A tyrosine lies among leucine, valine and isoleucine side chains on a helical stretch of the target, an acyl carrier protein from Burkholderiaceae. Acidic and basic residues border this greasy patch, and the design facing it is a helical minibinder of 74 residues. Nothing here is measured in the laboratory: structures and binding effects alike are computational predictions.

Target sequence: MDDRHIWEALEAFVRQEAAVSSKRQITVDTSLTDDLGQTGDDADIFMERFFARFEVERGDYDFGRYFLMEGEGFLYHVVRKFILRKPHTFKRDALTVGMLCKAVSLGVWDSAAIKS

Starting binder: SIVYIILYILYSMGMSDKKVFRFLYQVFLEAGGDPKIARELDKHRDDPIALRILIEEVDELFEKILAKNEKENN

Co-folded model of the target and the binder:
């Protein structure tokens, strides 16, 4: 499947699964979290469907690298701070539609290869 | 142990086994767990055996971390 065909299928998938208005442009820089509001269970379901729909192996995919937890996030913060003694951080890697397109082209989620 | 207190809280919040797995998976990696082990367990994430193994892995990591923390505090 060439890149243009992949993009068209991926754009349609993203519009359907994230309920994106036809008036809104989807680009390679569109962020699943920041632009499309995918967090928690919604993000988990989105990614599960993505891997299945496009037959992409999960590889080194890590939910916590890209998406925020919901209510359990407070307990996670407590664990990080008091047990793991790690510095406070809000940093999550952006996950963009362009990265999804790269993952489809590769057939596997390789976080180093898809990083823009 | 602390991991079982965490499990009690998570299940008391109404979390499913799937969500508990997702939580502990992230804790395992942040605690210095081997990413190869994590990926293997993730292939079987719907299997209760994989969740049990992940719980045991996190428990073991926490024991090492808490022992180290006690040395640094004393």
């Amino acid at each position: 499947m060439d890149d243009r065909h992949i993009w068209e299928a991926l754009e349609a998938f993203v519009r359907q699964e994230a309920a994106v208005s036809s008036k809104r442009q989807i680009t390679v820089d569109t962020s699943l979290t920041d632009d499309l509001g995918q967090t928690g269970d919604d993000a988990d379901i989105f990614m599960e469907r993505f891997f299945a729909r496009f037959e992409v192996e999960r590889g080194d995919y890590d939910f916590g690298r890209y998406f925020l937890m919901e209510g359990e996030g407070f307990l996670y913060h407590v664990v990080r701070k008091f047990i793991l003694r790690k510095p406070h951080t809000f940093k999550r890697d952006a996950l963009t539609v362009g990265m999804l397109c790269k993952a489809v082209s590769l057939g596997v989620w390789d976080s180093a290869a898809i990083k823009s | 142990s602390i991991v079982y207190i965490i499990l009690y809280i998570l299940y008391s919040m109404g979390m499913s086994d799937k969500k508990v797995f997702r939580f502990l998976y992230q804790v395992f990696l942040e605690a210095g767990g081997d990413p190869k082990i994590a990926r293997e367990l993730d292939k079987h994430r719907d299997d209760p055996i994989a969740l049990r193994i992940l719980i045991e892995e996190v428990d073991e990591l926490f024991e090492k971390i808490l022992a180290k923390n006690e040395k640094e505090n004393n």

That tyrosine is Y76 of the target, met by F23, Q26 and V27 from the binder's second helix. The binder's first helix lies along target L75, V79 and I83, its third reaches target R58 and G59, and its fourth meets target I83 and R85. All mutations are in the binder, and each candidate is made from and compared with the parent, the best design so far.

What happens with E to W at position 30, in the second helix?

Prediction: The candidate is predicted to bind worse. E30 forms a salt bridge with target R80 and a backbone hydrogen bond to target K86. Tryptophan instead rests against target Y76, R80 and L84, and the added surface apparently does not repay the lost polar bonds.

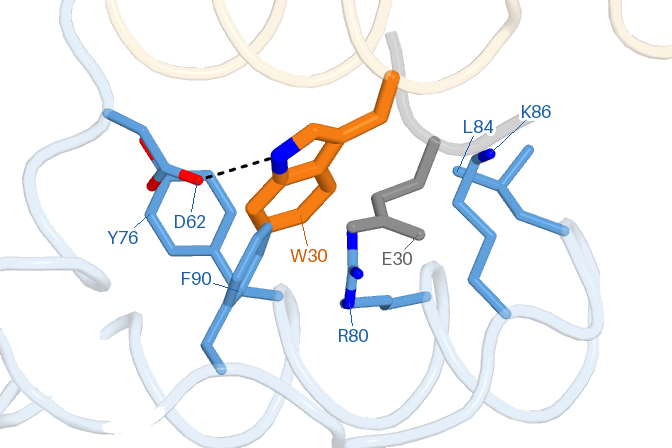
E to W at position 30 near target Y76, R80, L84 and K86, with the old side chain gray, the new one orange and target residues blue. Only one of the repeated predictions is pictured each time, with dashes for its possible hydrogen bonds; the description keeps to bonds found in a majority of the models.

What follows from M to K at position 13 together with F to L at position 23?

Prediction: The pair is predicted to be severely damaging. In the parent, M13 of the first helix touches target G71 and E72, while F23 sits against target M69, E72, L75 and Y76. The candidate cannot be placed reliably on the target. Lost hydrophobic packing is a plausible cause, but neither mutation is isolated here.

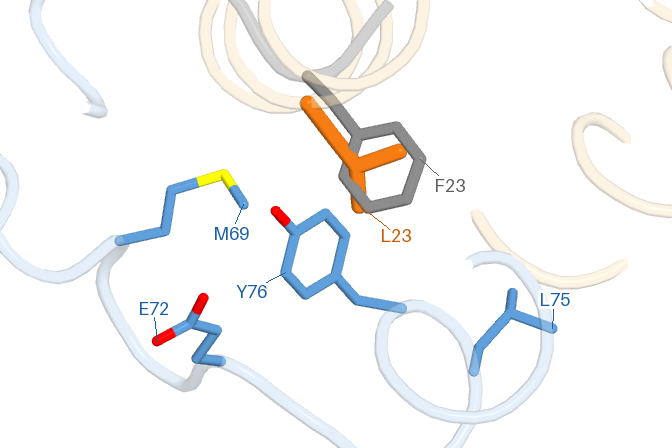
F to L at position 23, with target M69, E72, L75 and Y76.

How does the binder fare with L to H at position 10 and R to K at position 22?

Prediction: Much worse binding is predicted, with no dependable bound arrangement. L10 normally touches target L75, and R22, in the second helix, forms salt bridges with target D41, D44 and E72. Histidine brings polarity to a greasy contact, while lysine keeps the charge but lacks arginine's broad hydrogen-bonding head. Either could be responsible.

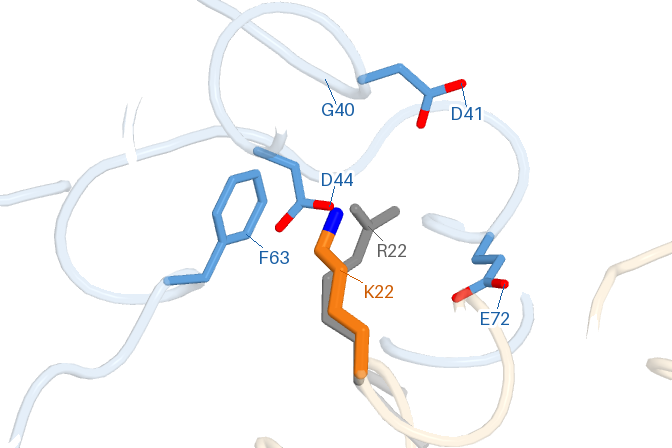
R to K at position 22, with target D41, D44, F63 and E72.

What about Y to F at position 25 with Q to R at position 26, both in the second helix?

Prediction: These are predicted to be tolerated, without gain, so the parent stays. Y25 only grazes the target, whereas F25 leans on target D62. R26 keeps most of the glutamine's neighbours and adds a salt bridge to target D62 and a hydrogen bond to target Y76. The contacts do not explain why no benefit follows.

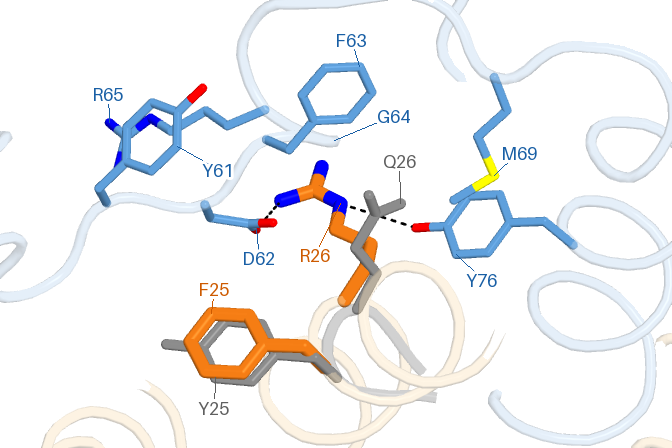
Y to F at position 25 and Q to R at position 26, with target D62, G64, M69 and Y76.

What is the effect of I to K at position 9, in the first helix?

Prediction: Predicted binding is about the same, and the mutation is not kept. Both side chains touch target L75, so the lysine's hydrocarbon stem probably stands in for isoleucine.

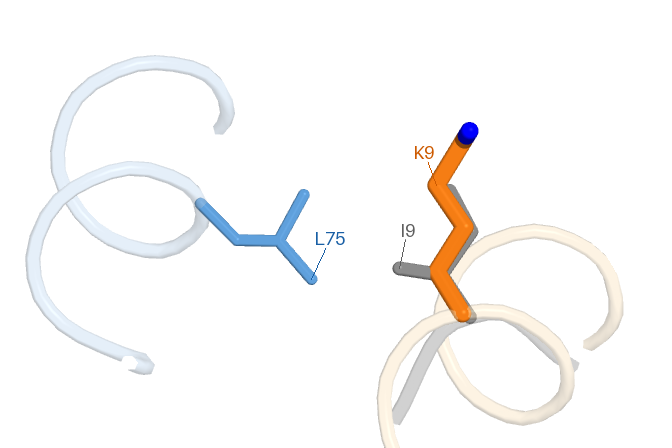
I to K at position 9, beside target L75.

How does N to Q at position 69, in the fourth helix, compare with the parent?

Prediction: It is predicted to be neutral, and the parent remains. The longer amide does the same job, hydrogen bonding to the backbone of target I83 and lying against target R85.

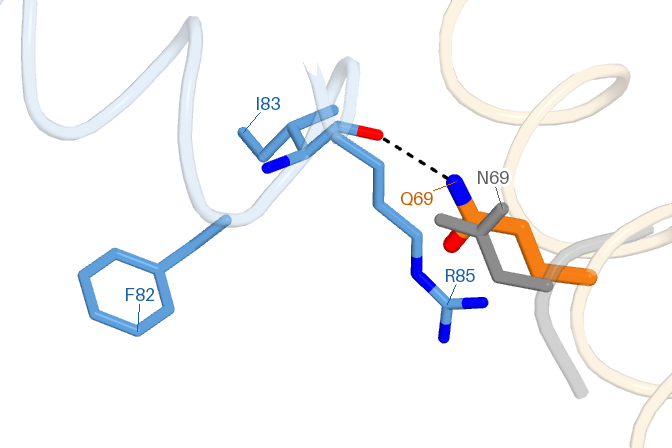
N to Q at position 69, with target F82, I83 and R85.

What comes of pairing Y to F at position 25 with N to R at position 69?

Prediction: The combination is predicted to be advantageous and becomes the parent. F25 has no consistent target contact. R69 keeps the bond to the backbone of target I83 and stays against target R85 despite their shared charge. Elsewhere, binder Q26 gains a hydrogen bond to target D62, and binder K19 settles against target D41. These shifts offer no clear explanation, and neither mutation can take sole credit.

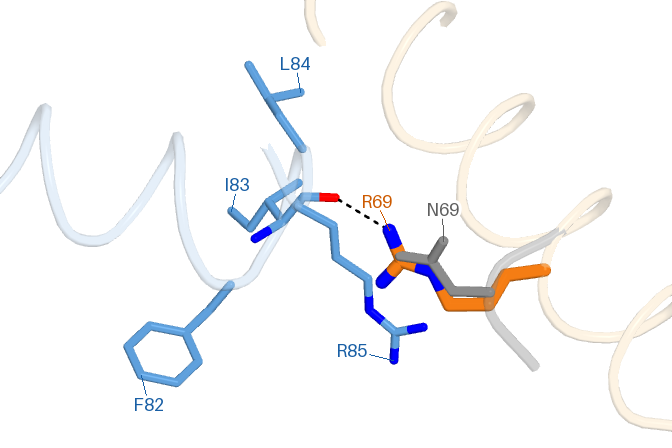
N to R at position 69, with target F82, I83, L84 and R85.

What happens with R to Y at position 45, in a loop?

Prediction: This candidate is predicted to bind far worse. R45 lies against target R58, so removing its charge might seem helpful, yet no trustworthy complex emerges with tyrosine. The parent's contacts do not account for this.

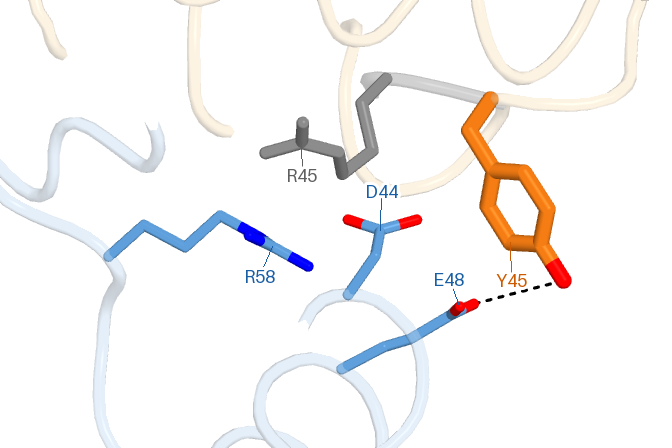
R to Y at position 45, with target D44, E48 and R58.

What does R to P at position 22 do?

Prediction: It is predicted to be highly damaging, leaving the binder's placement uncertain. Proline cannot replace the salt bridges to target D41, D44 and E72, and it lacks the backbone NH that normally supports a helix. Both lost charge and a distorted second helix may contribute.

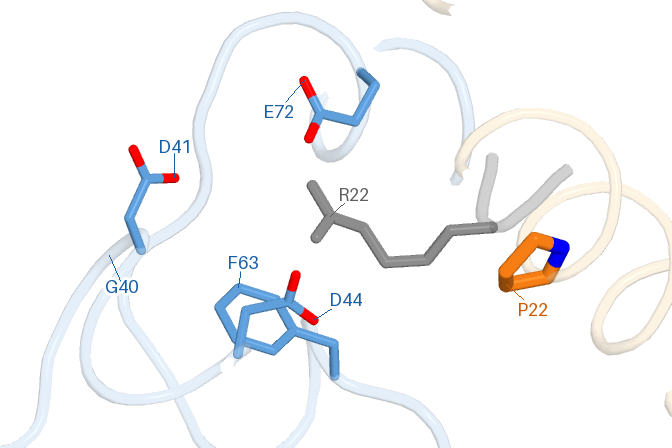
R to P at position 22, with target D41, D44, F63 and E72.

How does the binder respond to F to D at position 62, in the fourth helix?

Prediction: Far worse binding is predicted, and no reliable complex is found. F62 makes a hydrophobic contact with target I83. A short, charged aspartate is a poor partner for isoleucine and might also unsettle the binder's own fold.

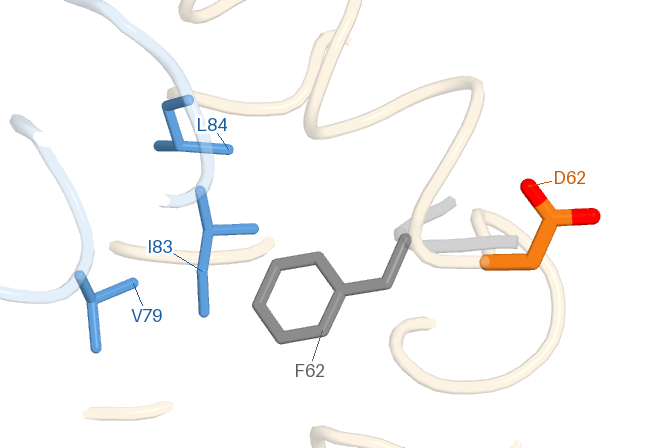
F to D at position 62, with the variant laid onto the parent's pose beside target V79, I83 and L84.

What is the effect of Q to H at position 26?

Prediction: The candidate is predicted to bind better and is carried forward. Q26 hydrogen bonds to target D62 and the backbone of target G64. H26 bonds to target D62 and Y76 while resting against both, and binder F25 and L29 now reach that aspartate too. A compact ring with two nitrogens may suit the gap between the acid and the tyrosine.

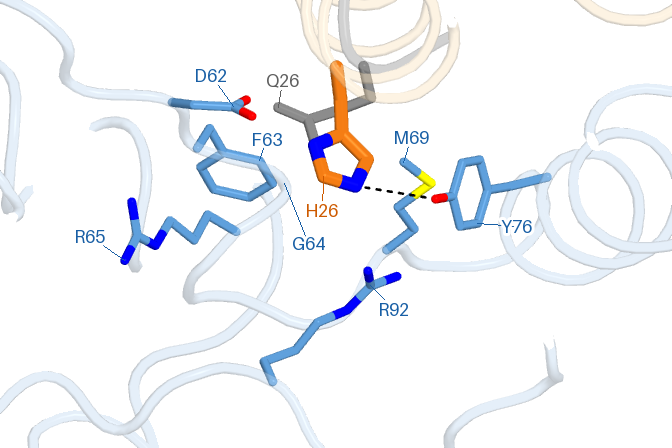
Q to H at position 26, with target D62, G64, M69 and Y76.

On this new parent, what comes of E to W at position 30?

Prediction: Here it is predicted to be strongly damaging. The parent's E30 forms salt bridges with both R80 and K86 of the target. Tryptophan touches these and target Y76 and L84 but offers no countercharge, a likely reason for the loss. Binder H26 also loses its hydrogen bond to target Y76.

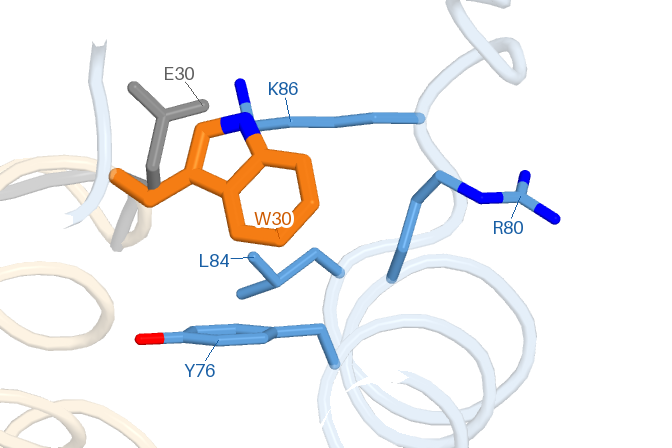
E to W at position 30, with target Y76, R80, L84 and K86.

What about E to Y at position 30?

Prediction: Tyrosine is predicted to make the binder much worse. It lies against target R80, L84 and K86, and binder A31 gains contact with target L84, but the salt bridges and backbone hydrogen bond are gone. With a smaller ring also faring badly, the missing charge looks like the common cause.

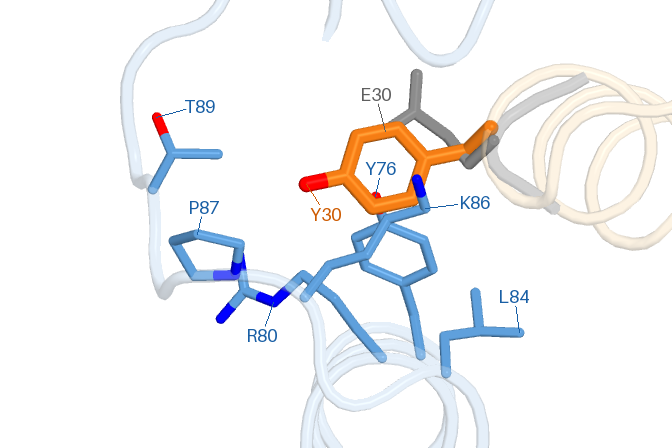
E to Y at position 30, with target Y76, R80, L84 and K86.

What follows from D to A at position 42, in the third helix?

Prediction: This mutation is predicted to be advantageous and joins the parent. D42 forms a salt bridge with target R58, whereas alanine hardly reaches the target. Meanwhile binder V27 regains contact with target V79, and binder R39 meets target D60. Perhaps the old charge pair is worth little against the cost of shedding water, and removing it lets the helices settle more favorably.

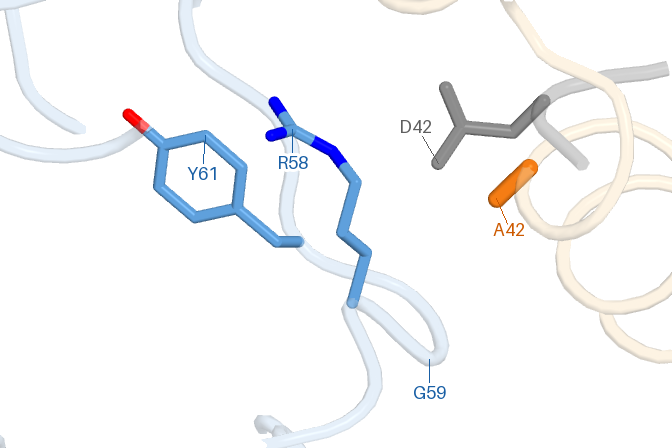
D to A at position 42, with target R58, G59 and Y61.

What follows from E to A at position 30?

Prediction: The result is predicted to bind far worse. Alanine preserves the backbone hydrogen bond to target K86 but gives up the salt bridges to target R80 and K86. Excess bulk cannot be blamed this time, which strengthens the inference that the negative charge matters.

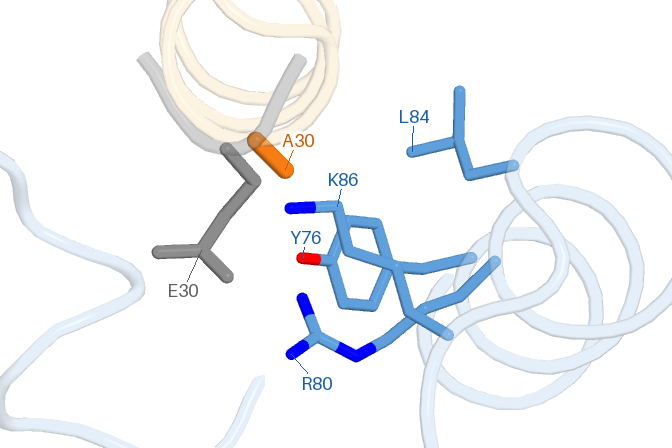
E to A at position 30, with target Y76, R80, L84 and K86.

How does a candidate with H to R at position 26 and R to E at position 69 fare?

Prediction: Together they are predicted to be damaging. R26 keeps a hydrogen bond to target Y76 and forms a salt bridge with target D62. E69 loses the bonds to the backbone of target F82 and I83 and only brushes target R85, despite their opposite charges. Binder R22 also loses its bridge to target D41. These losses may explain the decline, but the two mutations cannot be separated.

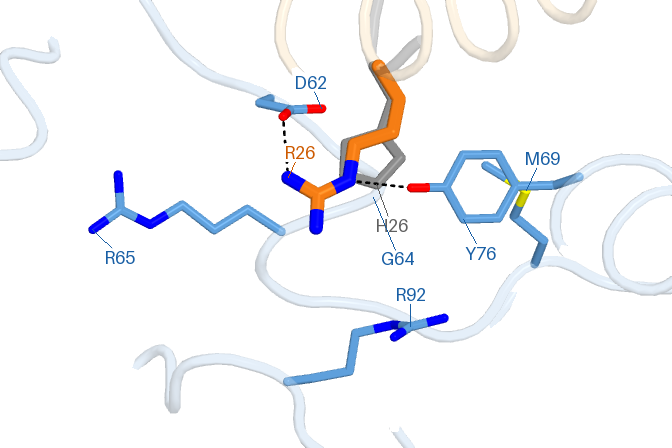
H to R at position 26, with target D62, R65, M69 and Y76.

What does F to L at position 23 do by itself?

Prediction: A large drop in binding is predicted. Leucine still touches target M69, E72 and Y76 but no longer reaches target L75. Binder M13 also loses contact with target G71 and E72, and binder E30 loses its bridge to target K86. The aromatic ring seems to fill this space in a way that keeps other contacts aligned.

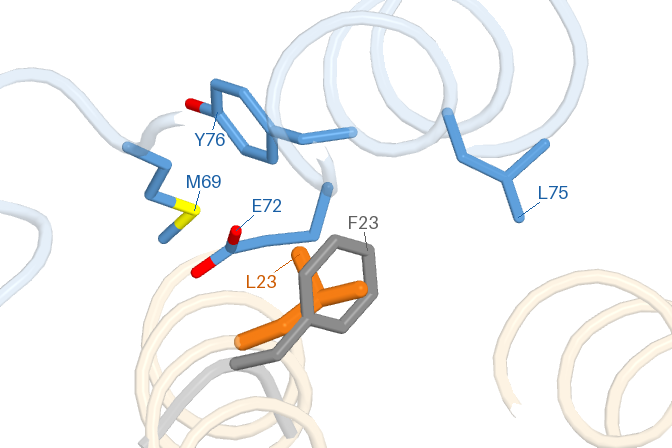
F to L at position 23, with target M69, E72, L75 and Y76.

What happens with F to Y at position 25 and R to N at position 69?

Prediction: Restoring these starting residues is predicted to be very damaging. Y25 leaves target D62 and merely skims target E48. N69 stays against target R85 but lacks the arginine's bonds to the backbone of target F82 and I83. Binder H26 loses its bond to target D62, and binder K18 its bridge to target E48. This supports F25 and R69 as a pair, without showing which matters more.

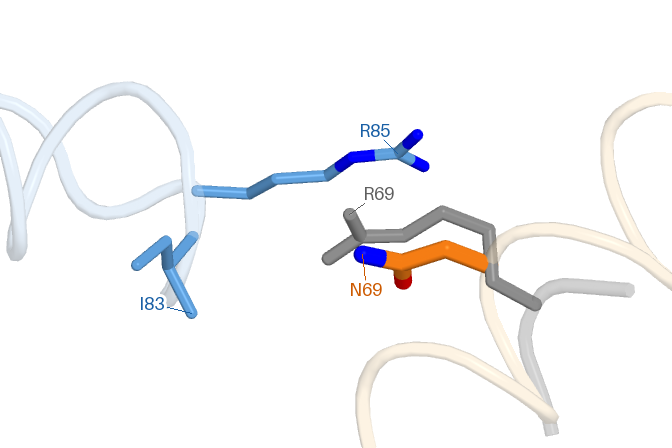
R to N at position 69, with the parent laid onto the new pose beside target I83 and R85.

What is the effect of K to R at position 18, in the second helix?

Prediction: The mutation is predicted to be tolerated, with no gain, and is not kept. K18 forms a salt bridge with target E48, which arginine scarcely contacts. That bridge therefore appears dispensable.

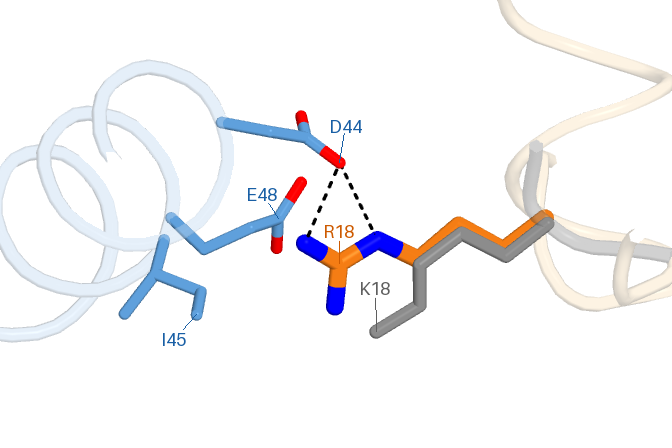
K to R at position 18, with target D44, I45 and E48.

The best design overall carries Y to F at position 25, Q to H at position 26, D to A at position 42 and N to R at position 69. It is predicted to bind far better than the starting binder, and its interface is modelled with confidence.

Final binder: SIVYIILYILYSMGMSDKKVFRFLFHVFLEAGGDPKIARELAKHRDDPIALRILIEEVDELFEKILAKREKENN

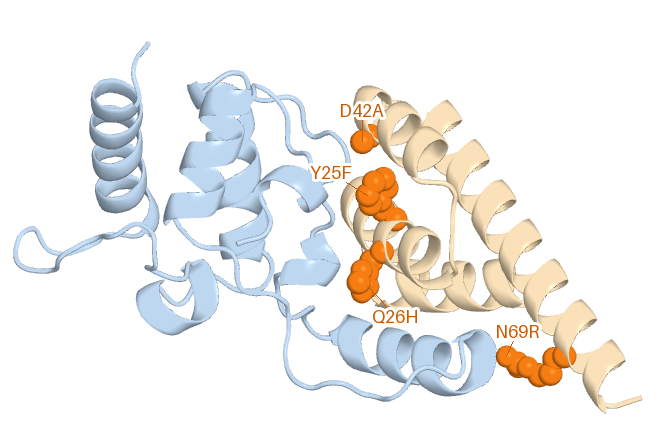
The whole final complex, with the target pale blue, the binder pale orange and the side chains that differ from the start as orange spheres.

Against this target, the predictions favor a hydrophobic centre flanked by matched charges. Binder F23 covers target L75 and Y76, supported by nonpolar residues of the first helix and by binder F62 against target I83. On one side, binder R22 engages target D41, D44 and E72. On the other, binder E30 pairs with target R80 and K86.

Around that centre, they favor histidine at binder position 26 to link target D62 and Y76, a small alanine at 42, and phenylalanine at 25 together with arginine at 69, which bonds to the target's backbone. They also favor keeping binder R45, which pairs with target E48 in the final model. Positions 9 and 18 show some latitude.

The mutations they argue against in the binder are trading the acid at 30 for an aromatic ring or alanine, shrinking the ring at 23 to leucine, and placing proline at 22, tyrosine at 45 or aspartate at 62.